The nanobody covers a surface of YurK, a putative bacterial helix-turn-helix transcriptional regulator, made of helical segments and the loops beside them. It mixes leucine and tyrosine side chains with charged groups and exposed backbone. Nothing here is measured in the lab: the structures are computed, and each effect is judged from the predicted interface.

Target: MLAPSMSKPHYLQLARQLTEGITQGRYPLGTLLPTELQLCELYGTSRHTVRAALNELQLLGLVSRRKNVGTRVTATQVRHGFQPTLA

Starting nanobody: QVQLVESGGGLVQAGDSLRLSCAASGRTDSIIVEGWFRQAPGKERERVASIFWVGGSTDYADSVKGRFTISRDNAKRTLYLQMNTLKPEDTAVYYCAALAVGDGSYWGQGTQVTVSS

In silico complex, binder last:
Amino acid sequence: MLAPSMSKPHYLQLARQLTEGITQGRYPLGTLLPTELQLCELYGTSRHTVRAALNELQLLGLVSRRKNVGTRVTATQVRHGFQPTLA
Amino acid sequence: QVQLVESGGGLVQAGDSLRLSCAASGRTDSIIVEGWFRQAPGKERERVASIFWVGGSTDYADSVKGRFTISRDNAKRTLYLQMNTLKPEDTAVYYCAALAVGDGSYWGQGTQVTVSS
């Protein structure tokens, strides 16, 4: 691979884009997100940045990350998110 | 189950412009990011530009920044690459690509761009 030209996008920007896709229903519950390498290749950023973004999604409660399995969508709302009003 | 078909390649002179198109069909509702890649003979494939489906943020390789513009027409399900001020070093097969949740990447067949000096 030729040297990457641009610095990595800020990992929070990538995390926000993925979060929006999950909460809008584009990335269904139970599915695997692409691998770190696939995201690096098409998004044009470092593995460090991609890992940081996926870790952010895990902290928000939206995905689980398992060694040798990948990153799976486990919720469609952020962990500290909405609780419906009972009225 | 996404199919991508590029068009718009050809032979042009240095300094000319070209616009590549990539028509997407099939189930595109899980696409995360789309991009244009290119491969010159004897070289590894390199990313040229990418655009995120949600939010539309873009990124470009340094070698094309300021000359190429990636865009998407959601109504036509078509990705574009506007290539201005073309140079002989831009000669390559250009590929459209998309990355989707659950199923990995999809690639078109490629379209040849040749820039003569």

Numbering is sequential along each chain and follows no antibody scheme. Each mutant is built on and compared with the working design, the best one up to that point. Substitutions are always in the nanobody.

## Mutant 1: Val54→Trp

Val54, in CDR2, rests against target Glu20. Tryptophan is predicted to diminish binding sharply and is not kept. No reliable pose emerges, perhaps because this spot needs a close fit that the broad indole ring cannot give.

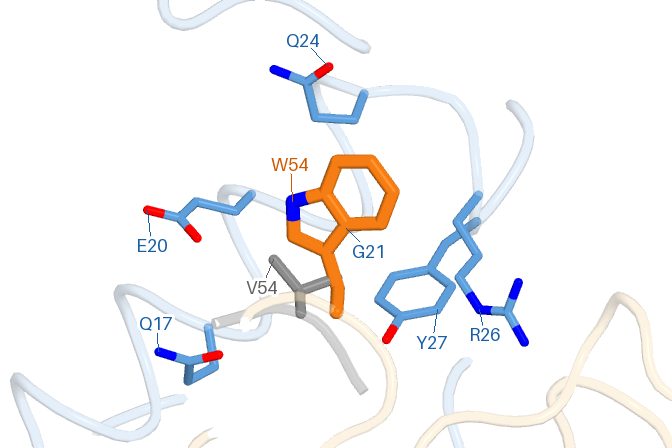
Val54→Trp near target Glu20 and Arg26, with the old side chain gray, the new one orange and target residues blue. Each close-up shows one of several predicted models, with close polar atoms joined by dashes; the text follows the consensus of the predictions, so the two can differ.

## Mutant 2: Val54→Phe + Gly55→Ser

Val54 contacts target Glu20, while Gly55 has no consistent partner. The pair badly underperforms in silico and is dropped. The model cannot place it confidently; either the ring or the loss of glycine's flexibility could disturb CDR2.

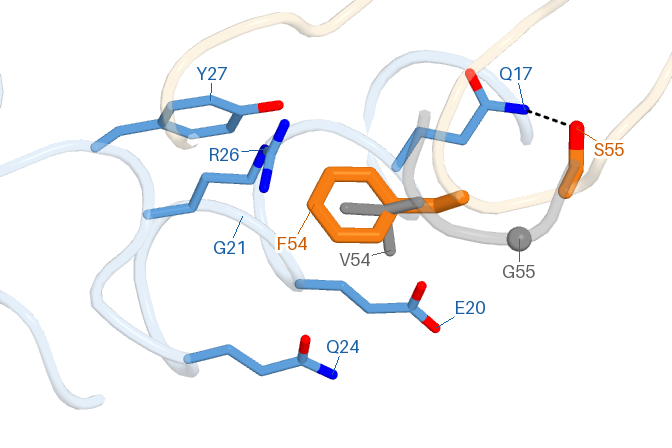
Val54→Phe + Gly55→Ser near target Gln17, Glu20 and Arg26.

## Mutant 3: Asp29→Ile + Ile32→Val

In CDR1, Asp29 hydrogen-bonds to target Arg26 through backbone, and Ile32 lies against target Leu18, Tyr27 and Pro34. The predicted effect is positive, making this the working design.

Ile29 has no lasting contact, and Val32 keeps only Tyr27 and Pro34. Nanobody Ser30 now bonds to the backbone of target Arg26 while nanobody Thr28 lets go, and framework Arg47 reaches target Tyr43. CDR1 may sit more comfortably, though neither substitution can be credited alone.

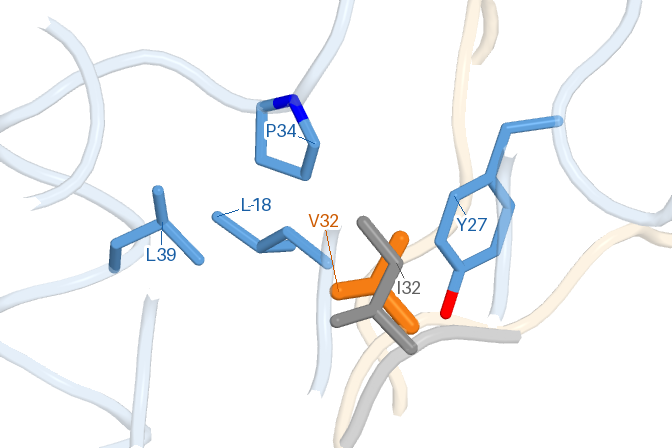
Ile32→Val beside target Leu18, Tyr27 and Pro34.

## Mutant 4: Val54→Trp

In the updated design, Val54 still leans on target Glu20. Tryptophan is expected to hurt severely and is discarded. The pose is again uncertain, suggesting that the altered CDR1 does nothing to accommodate it.

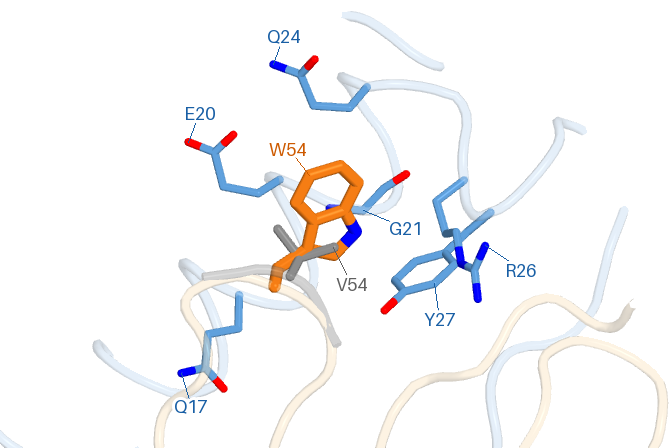
Val54→Trp near target Gln17, Glu20 and Arg26.

## Mutant 5: Val54→Trp + Asp103→Gly

Val54 meets target Glu20; Asp103, in CDR3, has no regular contact. The predicted effect is strongly negative, so the working design stands. No dependable pose is found, which tryptophan alone could explain.

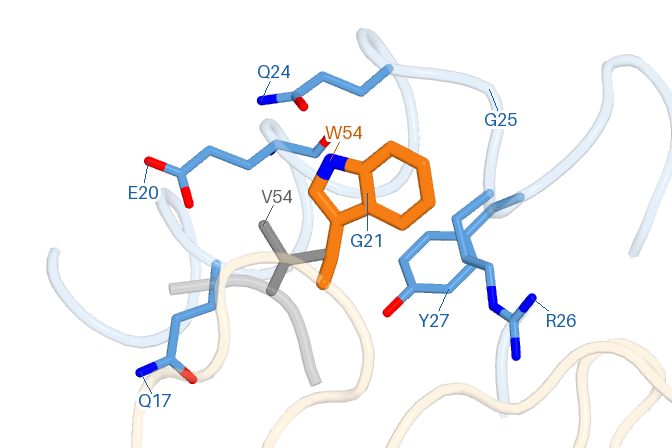
Val54→Trp near target Glu20, Gly21 and Arg26.

## Mutant 6: Gly102→Tyr

Gly102, in CDR3, makes a backbone-to-backbone hydrogen bond with target Leu32. This mutant underperforms in silico and is set aside. Tyr102 keeps that bond, touches Leu32, and adds packing and backbone-directed hydrogen bonds at target Gly30 and Thr31. These gains do not explain the result; the loop may need a shape that glycine adopts more easily.

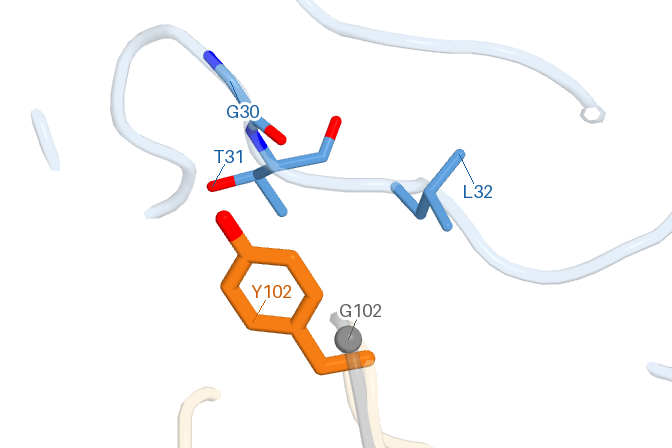
Gly102→Tyr beside target Gly30, Thr31 and Leu32.

## Mutant 7: Gly55→Ser + Val101→Ile

Gly55 grazes target Gln17 and Glu20, and Val101 sits against target Tyr27 and Leu33. Together the substitutions are predicted to diminish binding greatly, and neither is kept. The complex has no trustworthy pose. Ser55, shared with mutant 2, is a suspect, but neither mutant isolates it.

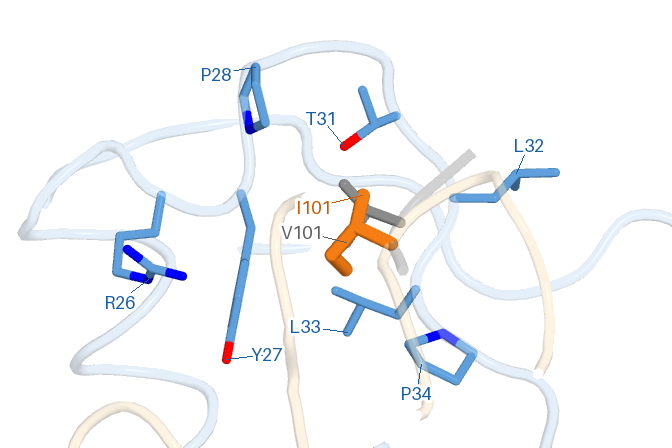
Val101→Ile near target Tyr27, Thr31 and Leu33.

## Mutant 8: Val54→Ala + Gly56→Arg

Val54 touches target Glu20, whereas Gly56 has no stable contact. This combination is expected to hurt considerably and is rejected. Its placement is uncertain: alanine may be too small to fit snugly, or arginine may distort the glycine-rich turn.

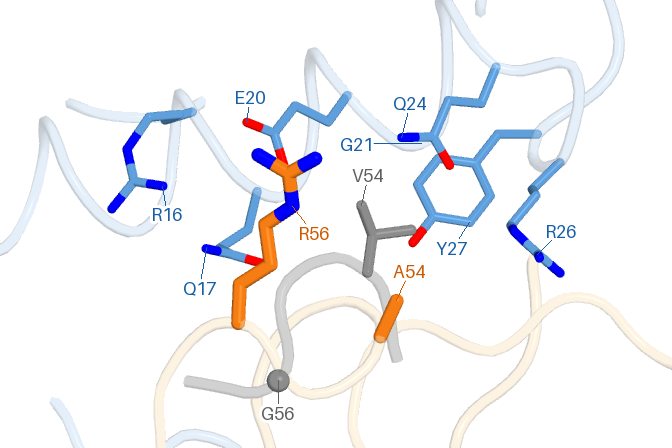
Val54→Ala + Gly56→Arg, laid onto the earlier design's pose, near target Gln17 and Glu20.

## Mutant 9: Asp59→Gln

Asp59, in CDR2, only brushes target Tyr43. Glutamine is predicted to boost binding and enters the working design.

Gln59 packs against Tyr43, as does nanobody Val33. Nanobody Ser50 gains contact with target Leu42 and a bond to the Tyr43 backbone, while nanobody Leu99 loses target Leu39. A neutral side chain probably suits the aromatic ring better than a carboxylate, which is costly to strip of water.

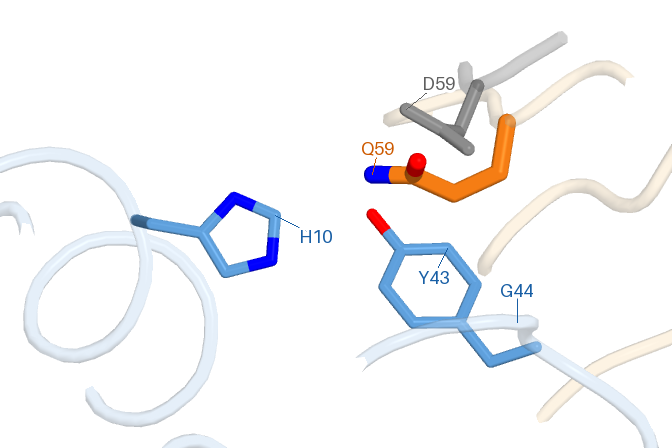
Asp59→Gln near target His10, Tyr43 and Gly44.

## Mutant 10: Ile31→Asp

Ile31, in CDR1, makes glancing contact with target Tyr27. The predicted effect is large and negative, so isoleucine stays. No convincing pose remains. So slight a contact cannot explain this; isoleucine may support the loop's own fold.

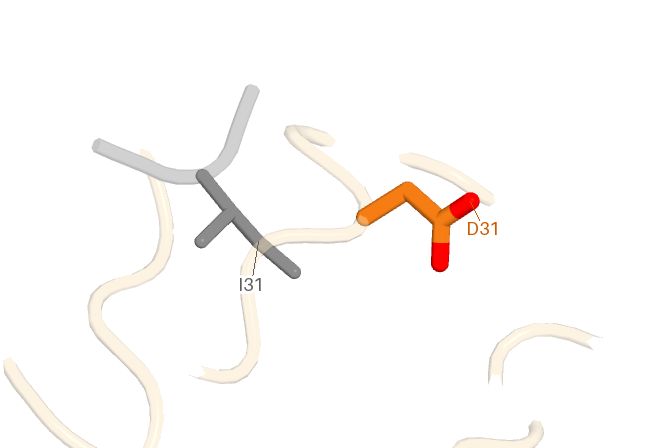
Ile31→Asp laid onto the earlier design's pose, with no target residue close enough to draw.

## Mutant 11: Phe52→Ile

Phe52, in CDR2, nestles among target Leu14, Gln17, Leu18 and Tyr43. The mutant underperforms by a wide margin in silico and is dropped. It cannot be positioned reliably, probably because a shorter, branched side chain cannot span this largely hydrophobic patch as the ring does.

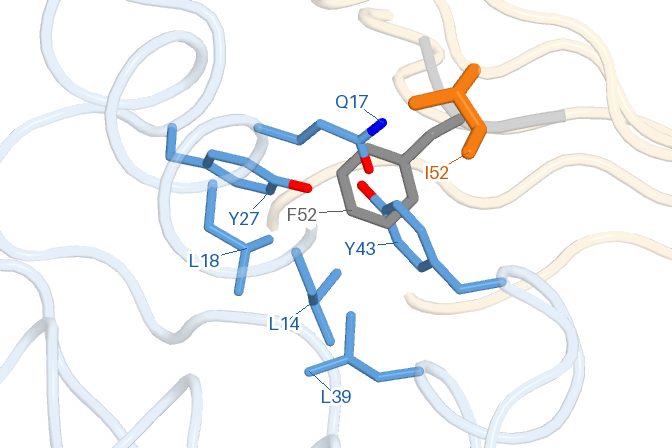
Phe52→Ile among target Leu14, Gln17, Leu18 and Tyr43.

## Mutant 12: Gln59→Val

Gln59 lies against target Tyr43. Valine is expected to help and is carried forward.

Val59 keeps that contact. Nanobody Leu99 regains target Leu39 and nanobody Val101 regains target Leu33, while nanobody Arg47 loses its packing on target Leu42 and Ser50 its bond there. The progression from aspartate through glutamine to valine suggests that Tyr43 prefers a nonpolar neighbor.

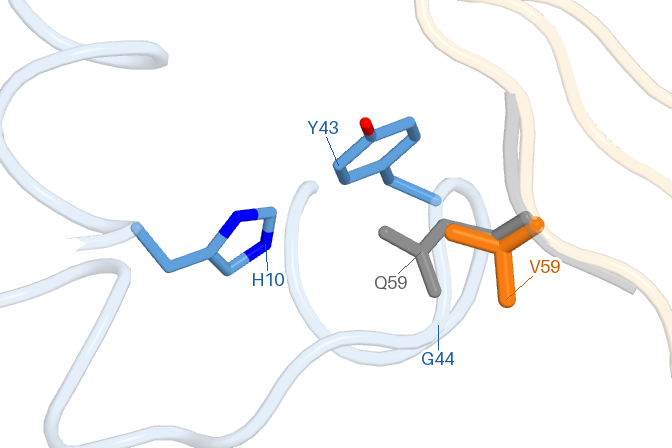
Gln59→Val near target His10, Tyr43 and Gly44.

## Mutant 13: Val33→Thr + Val101→Ala

Val33 contacts target Leu42 and Tyr43; Val101 contacts target Tyr27, Thr31 and Leu33. A steep fall in binding is predicted, and both valines stay. The model settles on no clear pose. Each substitution removes nonpolar surface from a packing site, so either could be responsible.

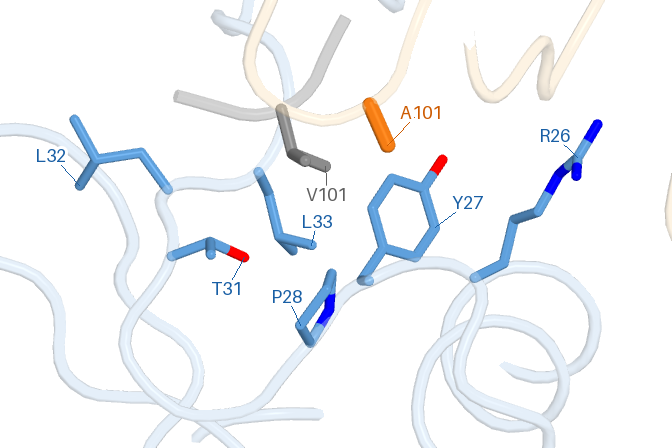
Val101→Ala near target Tyr27, Thr31 and Leu33.

## Mutant 14: Trp53→Tyr + Val101→Tyr

Trp53 rests on target Arg26, and Val101 on target Tyr27, Thr31 and Leu33. The pair outperforms in silico and becomes the working design.

Tyr53 stays on Arg26. Tyr101 keeps valine's partners, spreads to target Pro28, Leu32 and Pro34, and hydrogen-bonds to Thr31 and the Leu32 backbone. Elsewhere, nanobody Ser30, Val32 and Leu99 lose target Arg26, Tyr27 and Leu39, respectively. A ring with a polar tip plausibly suits this loop's mix of nonpolar surface and exposed backbone, though Tyr101's contribution is not isolated.

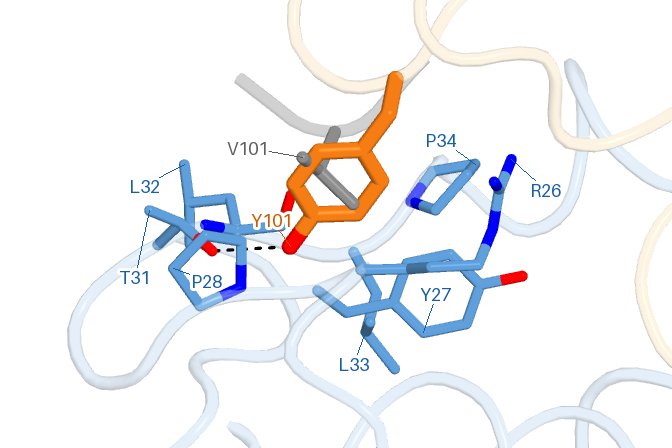
Val101→Tyr against target Tyr27, Pro28 and Thr31 through Pro34.

## Mutant 15: Tyr53→Phe

Tyr53 leans on target Arg26. The predicted effect is essentially neutral, and tyrosine is retained. Phe53 makes the same contact, suggesting that the ring, which can pair with arginine's positive charge, matters more than the hydroxyl.

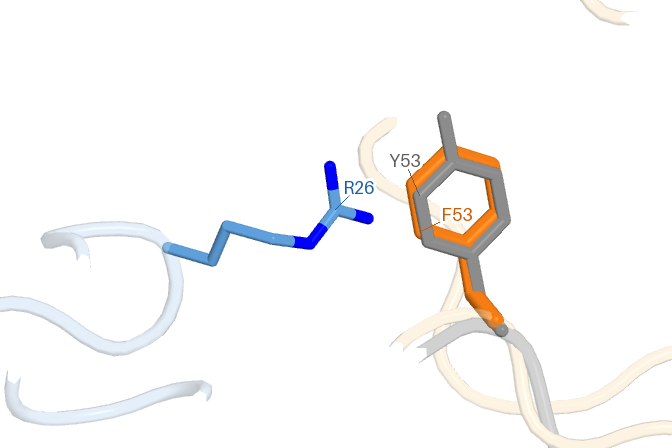
Tyr53→Phe beside target Arg26.

## Mutant 16: Ser105→Tyr

Ser105, in CDR3, skims target Leu42. Tyrosine is expected to hurt substantially and is not adopted.

Tyr105 packs against target Gln38 and Leu42 and hydrogen-bonds to target Glu41 and the Gln38 backbone. Despite further gains elsewhere, nanobody Leu99 loses Leu42. The new ring may displace a more valuable contact, though the contacts alone hardly explain so large a drop.

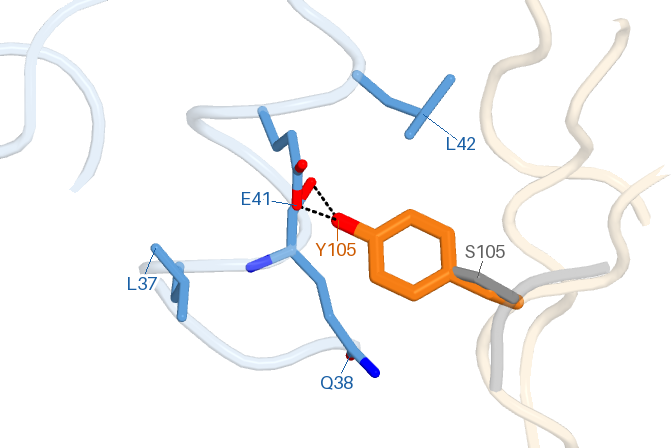
Ser105→Tyr beside target Gln38, Glu41 and Leu42.

## Mutant 17: Tyr53→Thr + Tyr101→Phe

Tyr53 contacts target Arg26, while Tyr101 covers the target loop around Thr31 and Leu32, hydrogen-bonding to both. The predicted effect is heavily negative, so both tyrosines remain.

Thr53 leaves Arg26 and merely grazes target Tyr27. Phe101 keeps most of the packing, trading target Pro34 for Val73, but loses the hydrogen bonds. Nanobody Ile31 also loses its backbone bond to Arg26, although Ser30 and Val54 gain contacts there. The missing ring, the missing hydroxyl or both could be the cause.

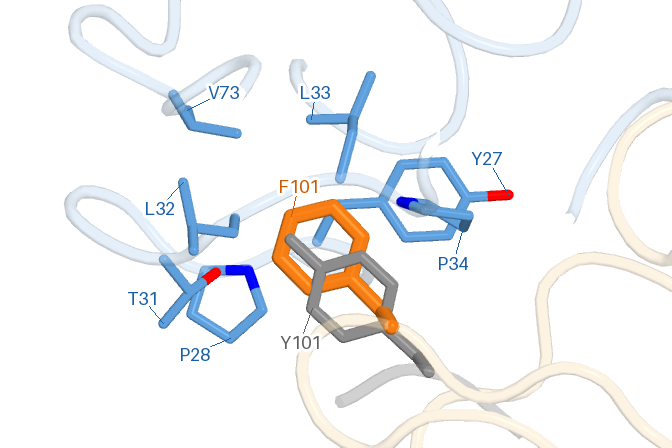
Tyr101→Phe near target Tyr27, Thr31, Leu32 and Val73.

## What this target wants

The best design overall is mutant 14, carrying Asp29→Ile + Ile32→Val + Trp53→Tyr + Asp59→Val + Val101→Tyr. It far outperforms the starting nanobody in silico, with a confidently predicted interface.

Final nanobody: QVQLVESGGGLVQAGDSLRLSCAASGRTISIVVEGWFRQAPGKERERVASIFYVGGSTVYADSVKGRFTISRDNAKRTLYLQMNTLKPEDTAVYYCAALAYGDGSYWGQGTQVTVSS

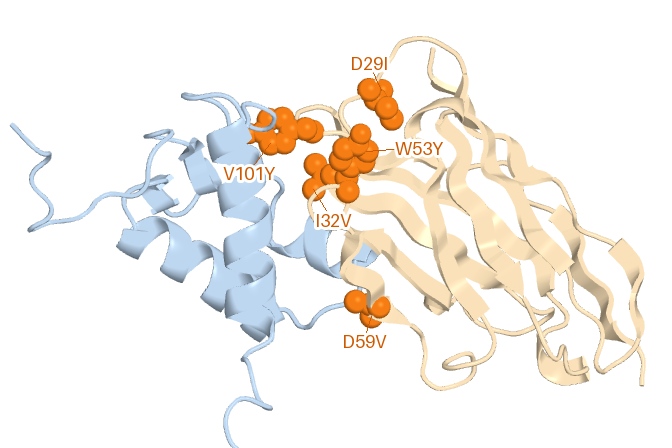
The final complex, with the target pale blue, the nanobody pale orange and side chains that differ from the start as orange spheres.

Around the target's helices, the predictions favor nonpolar packing. Nanobody Phe52 supplies a ring against target Leu14, Leu18 and Tyr43, and a compact, uncharged valine at 59 also meets Tyr43. Nanobody Val33, Phe37 and Leu99 cover target Leu42, with Arg47 and Ser50 bonding to nearby target backbone. Valine remains the best-supported choice at nanobody position 54, beside target Gln17 and Glu20.

Along the target's loop, they favor Tyr or Phe at nanobody position 53 against target Arg26, and Tyr101 packing and hydrogen-bonding around target Thr31 and Leu32, although the evidence for Tyr101 comes from paired substitutions.

They disfavor Trp54, Ile52 and Asp31 in the nanobody, and urge caution with Gly55 and Gly56, which were replaced only alongside other residues. They also disfavor tyrosine at 102 or 105, where added contacts come with weaker predicted binding.